# Editing a minibinder against Bdellovibrio UbiG

The target is the bifunctional 2-polyprenyl-6-hydroxyphenol methylase/3-demethylubiquinol 3-O-methyltransferase UbiG from an unclassified Bdellovibrio.

Target sequence: MEEEIEYQKIEQEDLPKSELYQQLAQEWYGSLTGPMAFLRLANDAQLQWVLGEIRKYIGYHAEILDVGSGAGFFSNAAAQAGHDVTGLDISRTCLKVAEMMDTTGRVKYVEGDAYRMPFPKESFDVVVAMDLFEHVSDPEKIISEMSRVLRPGGILFFRTINKNMISYFWVNKFIKWFLNNTPEKYFEYQLFRRPEEIEIWMQEFDLEVQQVRGSRPVIFQRGTWDLFSKKELCKNFRFTWCRTKSVSYTGYAKKFRDH

Starting binder: SLEEQYQQLLQKLEEQAEKAREEGNEEAAELFKELKEAVKSFAERERAKGDPGLEEAMVKYLILAYEFSKAAIDMGDYEYAQEIVDFLQ

Modelled complex:
Amino acid sequence: MEEEIEYQKIEQEDLPKSELYQQLAQEWYGSLTGPMAFLRLANDAQLQWVLGEIRKYIGYHAEILDVGSGAGFFSNAAAQAGHDVTGLDISRTCLKVAEMMDTTGRVKYVEGDAYRMPFPKESFDVVVAMDLFEHVSDPEKIISEMSRVLRPGGILFFRTINKNMISYFWVNKFIKWFLNNTPEKYFEYQLFRRPEEIEIWMQEFDLEVQQVRGSRPVIFQRGTWDLFSKKELCKNFRFTWCRTKSVSYTGYAKKFRDH
Amino acid sequence: SLEEQYQQLLQKLEEQAEKAREEGNEEAAELFKELKEAVKSFAERERAKGDPGLEEAMVKYLILAYEFSKAAIDMGDYEYAQEIVDFLQ
Repeated sequence: MEEEIEYQKIEQEDLPKSELYQQLAQEWYGSLTGPMAFLRLANDAQLQWVLGEIRKYIGYHAEILDVGSGAGFFSNAAAQAGHDVTGLDISRTCLKVAEMMDTTGRVKYVEGDAYRMPFPKESFDVVVAMDLFEHVSDPEKIISEMSRVLRPGGILFFRTINKNMISYFWVNKFIKWFLNNTPEKYFEYQLFRRPEEIEIWMQEFDLEVQQVRGSRPVIFQRGTWDLFSKKELCKNFRFTWCRTKSVSYTGYAKKFRDH
Repeated sequence: SLEEQYQQLLQKLEEQAEKAREEGNEEAAELFKELKEAVKSFAERERAKGDPGLEEAMVKYLILAYEFSKAAIDMGDYEYAQEIVDFLQ
């Protein structure tokens, strides 16, 4: 999914690869439109909560695997917070951009398949899957791999899009109006997952979901009309926590301890 | 026309309030009633500013508010629908 978007941009520009990656980095980290802006702003909204929970349960120097690390929005931020981070992604283009934007120089970016992760069992204190499940056909198998590489007593964080009428309308109408340059098939509603489905799959692999929080984009708030009327809503696009899980949700699960 | 679209929006809001009341869902009925009044209040304030170039954007924005609110109410997310009402008021 993400690779098709990235390949299209690369082919259209026909630039030397080093210059192309620099342009992509500026676009993805600075743009207020398209799927990378969505992913970055969603990451920004939840980042401090996720890092706070890691600090609370694991500490200040966790070994973290970011599954589907993309352009490095979570991985690079977690490394800046002092963690030992490995980012796994199938897209070499995303990994090059992520490496370029890594100010710590310490993130280990690995090209690989989330369905068959190239790591030994019980290698990480924390595993995260941010905005991954809505892009894969078999999240159950990915959860199995995440549990395998997670240490007993470790924590798995996830964020994904819920499956309901609001998320359907959000993806099929709102995104096309306000997040320009999003490919028509970037989101596929049939791949959206309900929190209940995630929880069942987590339990099958010795993971107990402890908390799930909802989040949604800010569209109807003071100032948003002025931006909308000028076709500038993308300049102040952000997510906020909410009581309901009507659009998206972020949560964590703990892996059972061995005896 | 834009005015026809706006009047159709108000009628849909009234119809949804009536439908919810007939189904015995008083909370939804009240929300649709409040949303109709919030839409009217918002439109009145924006039109009073005297910028006719914003009429199309305003009608689209209010239709969007209706569609999100209706989807939220249909799912039982009355908190989200109330937030939209409160904002438009």

Every structure and outcome here is a computed view of the interface, and none comes from a laboratory measurement.

## A65D

Is A65D positive, negative or null for predicted affinity?

Negative, most likely, so the starting binder remains the working design. Its A65, in helix 3, lies against the target's F220. With aspartate there, the binder cannot be placed on the target with confidence. A charge pressed against an aromatic ring probably gives up water without gaining a partner.

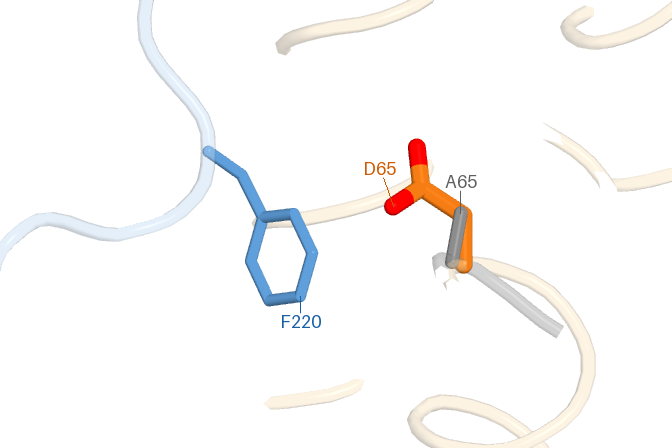
A65D beside the target's F220, with the old side chain gray, the new one orange and the target blue. In every panel, a dashed line is a polar contact in that particular model; the text goes by what most predictions agree on, which may be fewer bonds.

## D74K + Y80Q

What is the predicted net effect of D74K + Y80Q on binding?

A gain, and both edits enter the working design. In the binder's helix 3, D74 has no lasting target contact, while the longer K74 reaches the target's M165. In helix 4, Q80 rests against the target's R216, as the tyrosine did. The binder's K60 also gains contact with the target's F228. Lysine's reach may help, as may the smaller polar residue at 80, but their shares cannot be separated.

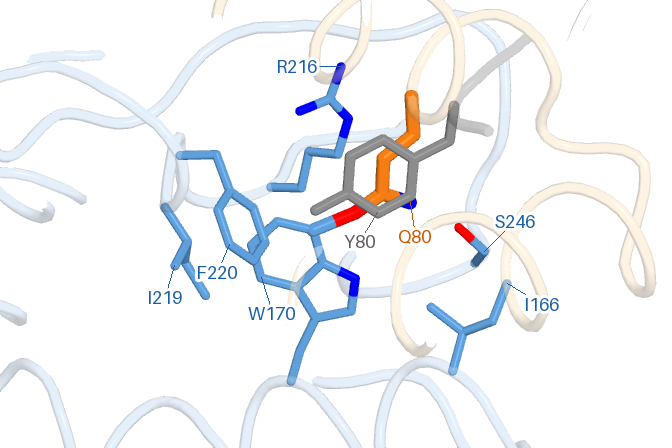
Y80Q with nearby target residues, including R216, I219 and F220.

## E83W

Is E83W good or bad for predicted binding?

Very bad, and it is dropped. The binder's E83, in helix 4, forms a salt bridge with the target's R216. Tryptophan has no charge to offer the arginine, and the variant finds no reliable binding position. The lost charge pair is a likely cause, perhaps along with the ring's bulk.

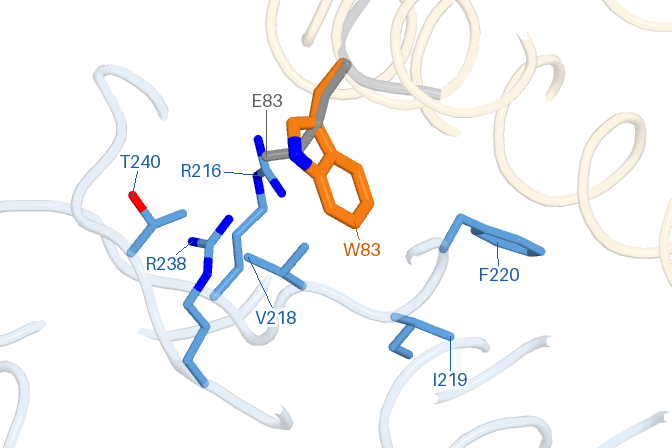
E83W laid onto the earlier design's pose, near the target's R216, V218 and F220.

## Y61F + D77L

True or false: Y61F + D77L is expected to cost the binder some of its binding?

True, and the predicted loss is large, so neither edit stays. The binder's Y61, in helix 3, sits among the target's F178, F220, W225 and F228 and hydrogen bonds to T224. The binder's loop residue D77 hydrogen bonds to the target's T244 and S246. Both replacements remove the side-chain groups capable of such bonds, and no dependable complex emerges. Either edit could be responsible.

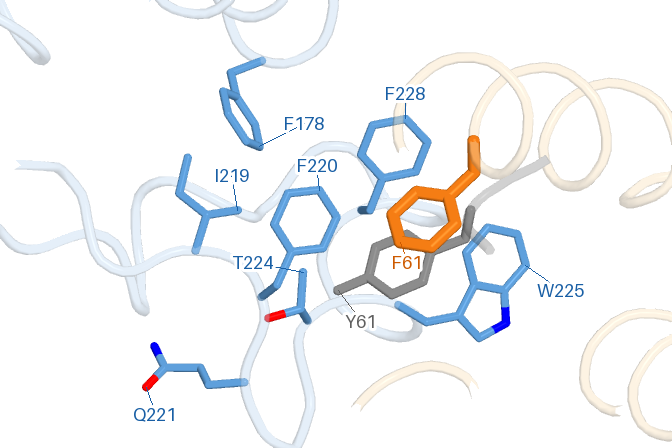
Y61F among target residues including F220, T224, W225 and F228.

## F87H

Is F87H predicted to strengthen or weaken binding?

It is predicted to strengthen it greatly, and it joins the working design. The binder's F87, near the end of helix 4, touches the target's F220, Q221 and R222. Histidine keeps F220 and Q221 but leaves R222. A smaller, more polar ring may suit this partly polar loop, although the contacts alone do not explain so large a gain.

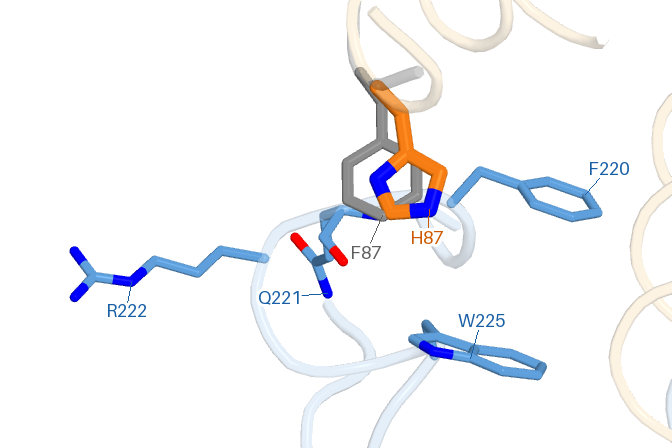
F87H beside the target's F220, Q221 and R222.

## E67D + M75D

Might E67D + M75D be expected to bind more poorly?

No, it should bind better, and both helix 3 edits are carried forward. The binder's E67 only grazes the target's F169, whereas the shorter D67 settles against it and forms a salt bridge with K173. The binder's M75 lies against the target's N164, I166 and S246, while D75 keeps I166 and hydrogen bonds to T244 and S246.

The binder's D77, in turn, leaves the target's T244 and pairs with R216, and the binder's K74 loses its hold on M165. The new polar pairings plausibly explain the gain, though neither edit is tested alone.

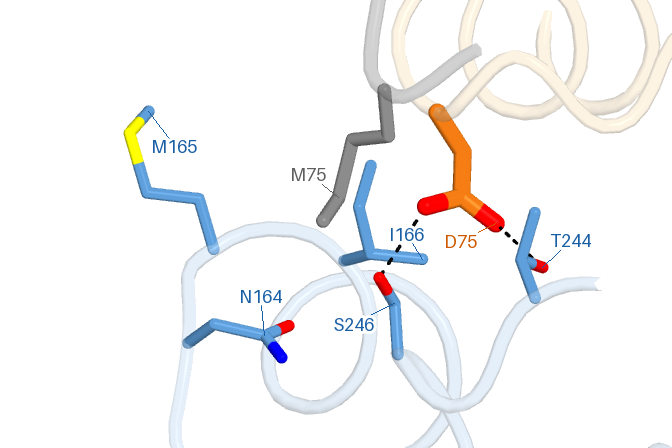
M75D near the target's I166, T244 and S246.

## D77W

Does D77W rate as positive, negative or null for predicted affinity?

Strongly negative, so D77 stays. In the binder's loop, tryptophan trades the salt bridge to the target's R216 for contact with I166 and S246. Farther away, the binder's Y61 loses its hydrogen bond to the backbone of the target's W225. Added surface apparently cannot replace the acid, which also fits the earlier design containing D77L.

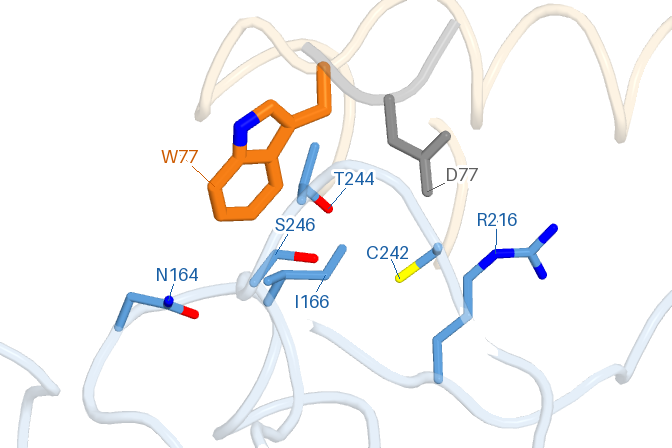
D77W with the target's I166, R216 and S246.

## D67E + H87F

What is the net effect on predicted binding of D67E + H87F?

A large loss, and the working design is unchanged. Both edits restore starting residues. The binder's E67 still touches the target's F169 but lacks the salt bridge to K173, suggesting that side-chain length matters even when charge is preserved. The binder's F87 meets the target's F220 and Q221, as histidine does, but the binder shifts on the target. The result agrees with the earlier preference for H87, without isolating either edit.

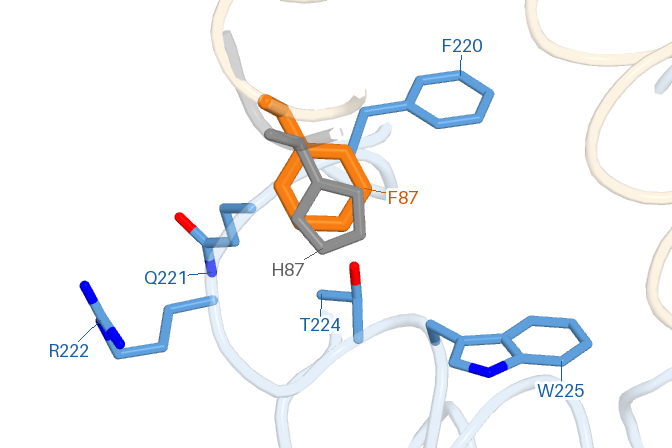
H87F near the target's F220, Q221 and R222.

## K74A + E83F

Good or bad for modelled binding: K74A + E83F?

Very bad, and both are discarded. The binder's K74 only brushes the target's M165, so alanine gives up little direct contact. The binder's F83 reaches the target's F220 but forfeits the salt bridge to R216, and the bridge between binder D67 and target K173 also disappears. Given E83W, losing the acid at 83 is the likelier cause.

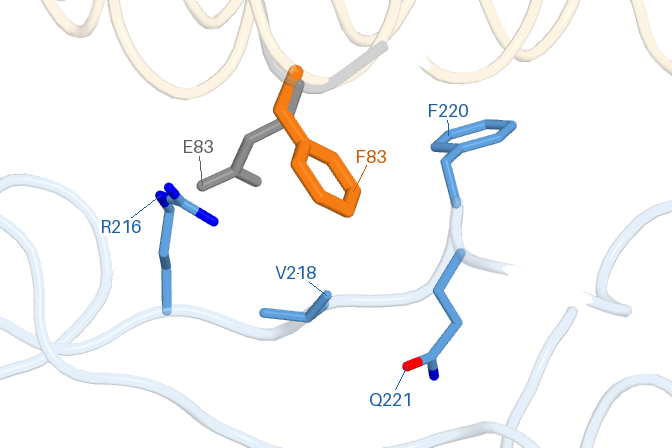
E83F beside the target's R216 and F220.

## K60L

True or false: K60L is predicted to reduce binding?

True, and by a wide margin, so lysine stays. In the binder's helix 3, both lysine and leucine lie against the target's F228. Farther along that helix, however, D67 and F68 both lose contact with the target's K173. Lysine can offer an aromatic ring its flexible hydrocarbon chain while keeping its charge in water. Branched leucine may seat the helix differently.

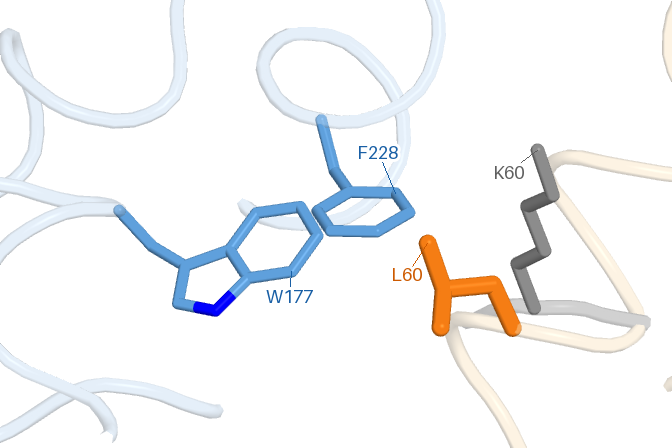
K60L next to the target's W177 and F228.

## E46T + E79D

Is E46T + E79D predicted to strengthen or weaken binding?

It is predicted to weaken it, and the pair is set aside. The binder's E46, in helix 2, rests against the target's W225 and hydrogen bonds to it, while the shorter threonine hardly reaches it. In the binder's helix 4, D79 turns a faint contact with the target's R243 into a salt bridge. That may be outweighed by losses elsewhere, since the binder's M58 also leaves W225 and its D67 leaves the target's K173.

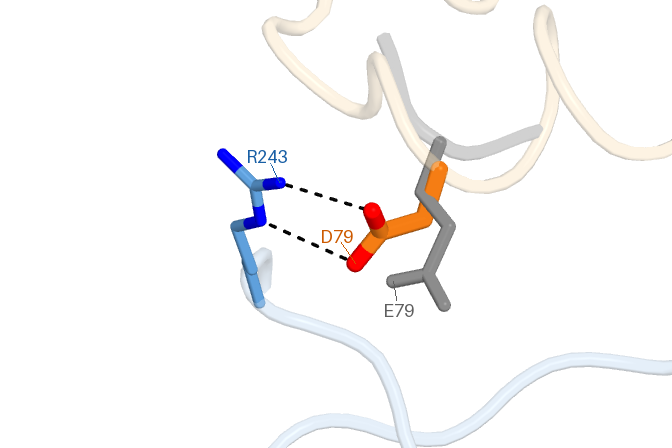
E79D beside the target's R243.

## A71G + I84V

Might poorer binding be expected from A71G + I84V?

Yes, much poorer, so neither is kept. Each edit trims a carbon from the binder. A71, in helix 3, touches the target's F169, whereas glycine only skims M165 and I166. In helix 4, V84 retains isoleucine's contact with the target's F220. The binder's F68 loses the target's W170 and K173. Looser packing and glycine's tendency to destabilize helices could both contribute.

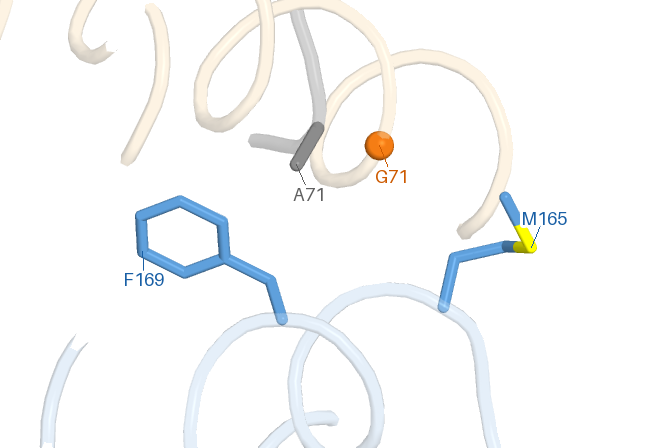
A71G near the target's M165 and F169.

## L64I + E79A

Is L64I + E79A likely to be positive, negative or null for predicted affinity?

Strongly negative, and both are dropped. The binder's L64, in helix 3, lies against the target's W177 and F228. Isoleucine branches closer to the backbone and exchanges W177 for F174. The binder's E79 only grazes the target's R216 and R243, and alanine keeps a faint contact with R216. Either altered shape or lost charge near these arginines may matter, and the small contact changes do not settle which.

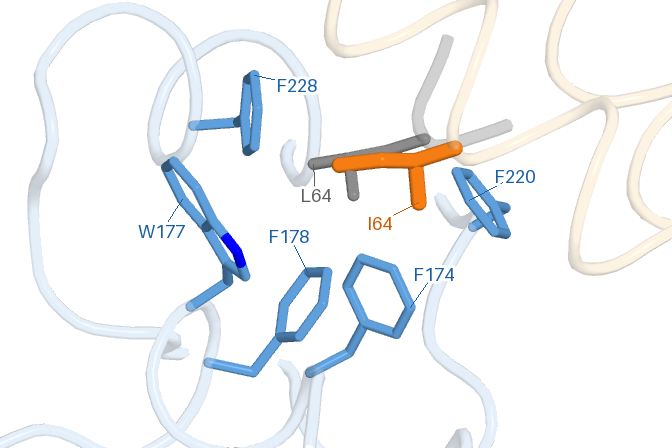
L64I among the target's F174, W177 and F228.

## H87E

What net effect is H87E predicted to have on binding?

A large loss, so histidine stays. The binder's E87 keeps the target's F220 and Q221 and adds a salt bridge to R216. But the binder shifts, its K60 leaves the target's F228, and its Y61 loses the hydrogen bond to the target's W225 backbone. Like charges also approach: binder R45 nears target R222, and binder E46 nears target D226, although binder K49 pairs with D226. The new bridges seem to come at the cost of a better overall fit.

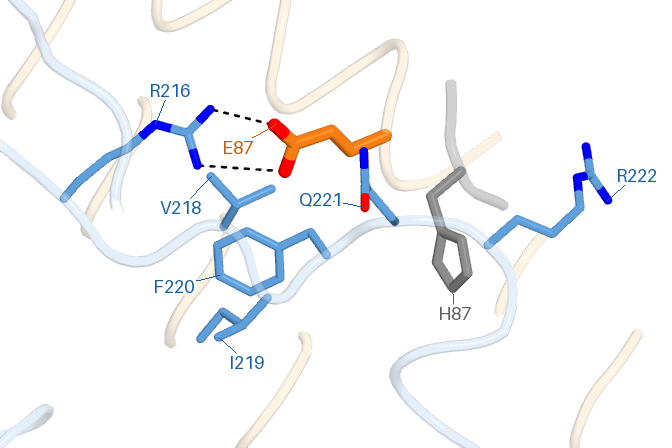
H87E with the target's R216, F220 and Q221.

## A57P + K60L

Is A57P + K60L good or bad for predicted binding?

Very bad, and the working design stands. The binder's A57, in helix 3, touches the target's W225. Proline instead meets the target's W177 and F228 as the binder moves, and position 60 goes from the target's F228 to F174. Proline lacks a backbone NH and may distort the helix. However, K60L alone already brings a large predicted loss, so proline's share is unknown.

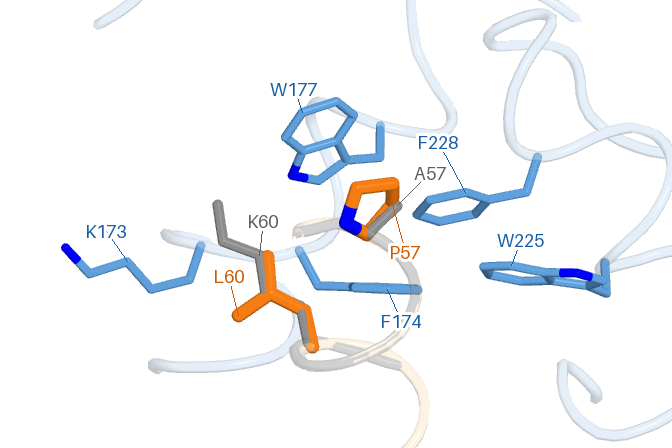
A57P + K60L, with the old binder laid onto the new pose, near the target's F174, W177, W225 and F228.

## Y61L + Q80E

True or false: Y61L + Q80E would lower predicted binding?

True, and sharply, so neither is adopted. The binder's Y61 touches the target's F220, T224, W225 and F228 and hydrogen bonds to the W225 backbone. Leucine has neither its ring nor its hydroxyl. The binder's Q80 rests against the target's R216, where glutamate might seem suitable but could crowd the binder's acidic D77 and E83. The variant has no trustworthy placement, so either explanation remains possible.

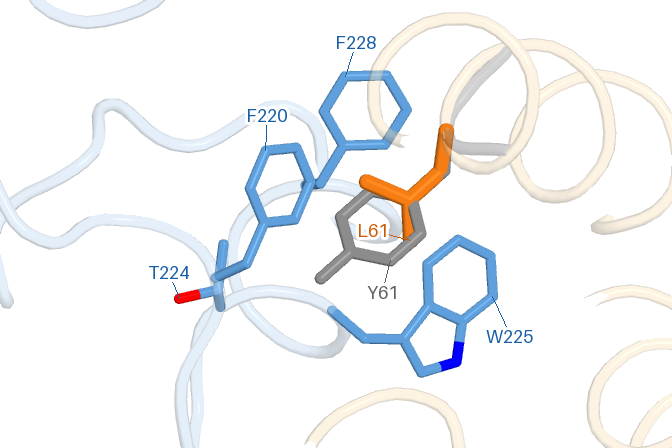
Y61L laid onto the earlier design's pose, among the target's F220, T224, W225 and F228.

## What the predictions favor

The best design carries E67D + D74K + M75D + Y80Q + F87H. It is predicted to bind far better than the starting binder, with a confidently modelled interface.

Final binder: SLEEQYQQLLQKLEEQAEKAREEGNEEAAELFKELKEAVKSFAERERAKGDPGLEEAMVKYLILAYDFSKAAIKDGDYEQAQEIVDHLQ

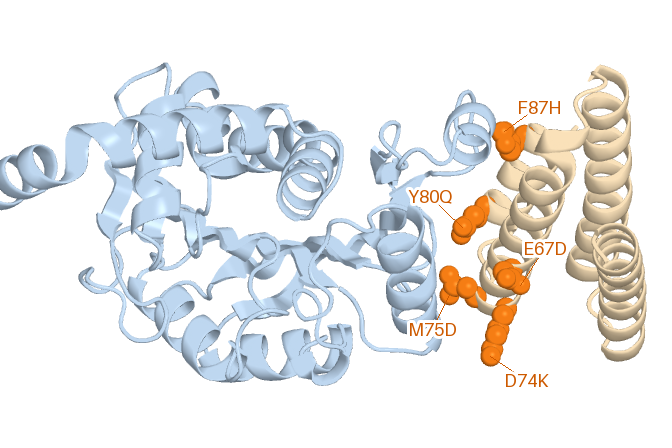
The whole final complex, with the target pale blue, the binder pale orange and side chains that differ from the start as orange spheres.

The predictions favor a close fit to the target's aromatic surface of F169, W170, W177, F220, W225 and F228. The binder covers it with aromatic Y61 and F68, aliphatic L64 and I84, small A57, A65 and A71, and the long chain of K60. Its F42, E46 and M58 also meet W225. Several of these positions are untested or changed only in pairs, so their individual needs are less certain.

Around that core, the predictions favor well-placed acids on the binder: D67 for the target's K173, D75 for T244 and S246, and D77 and E83 for R216. Histidine is the best residue tried at binder position 87, and neutral Q80 accompanies a predicted gain.

They disfavor charge at binder position 65, hydrophobic replacements at 77 and 83, leucine at 60 and glutamate at 87. A new salt bridge is no assurance of better predicted binding when the existing fit is disturbed.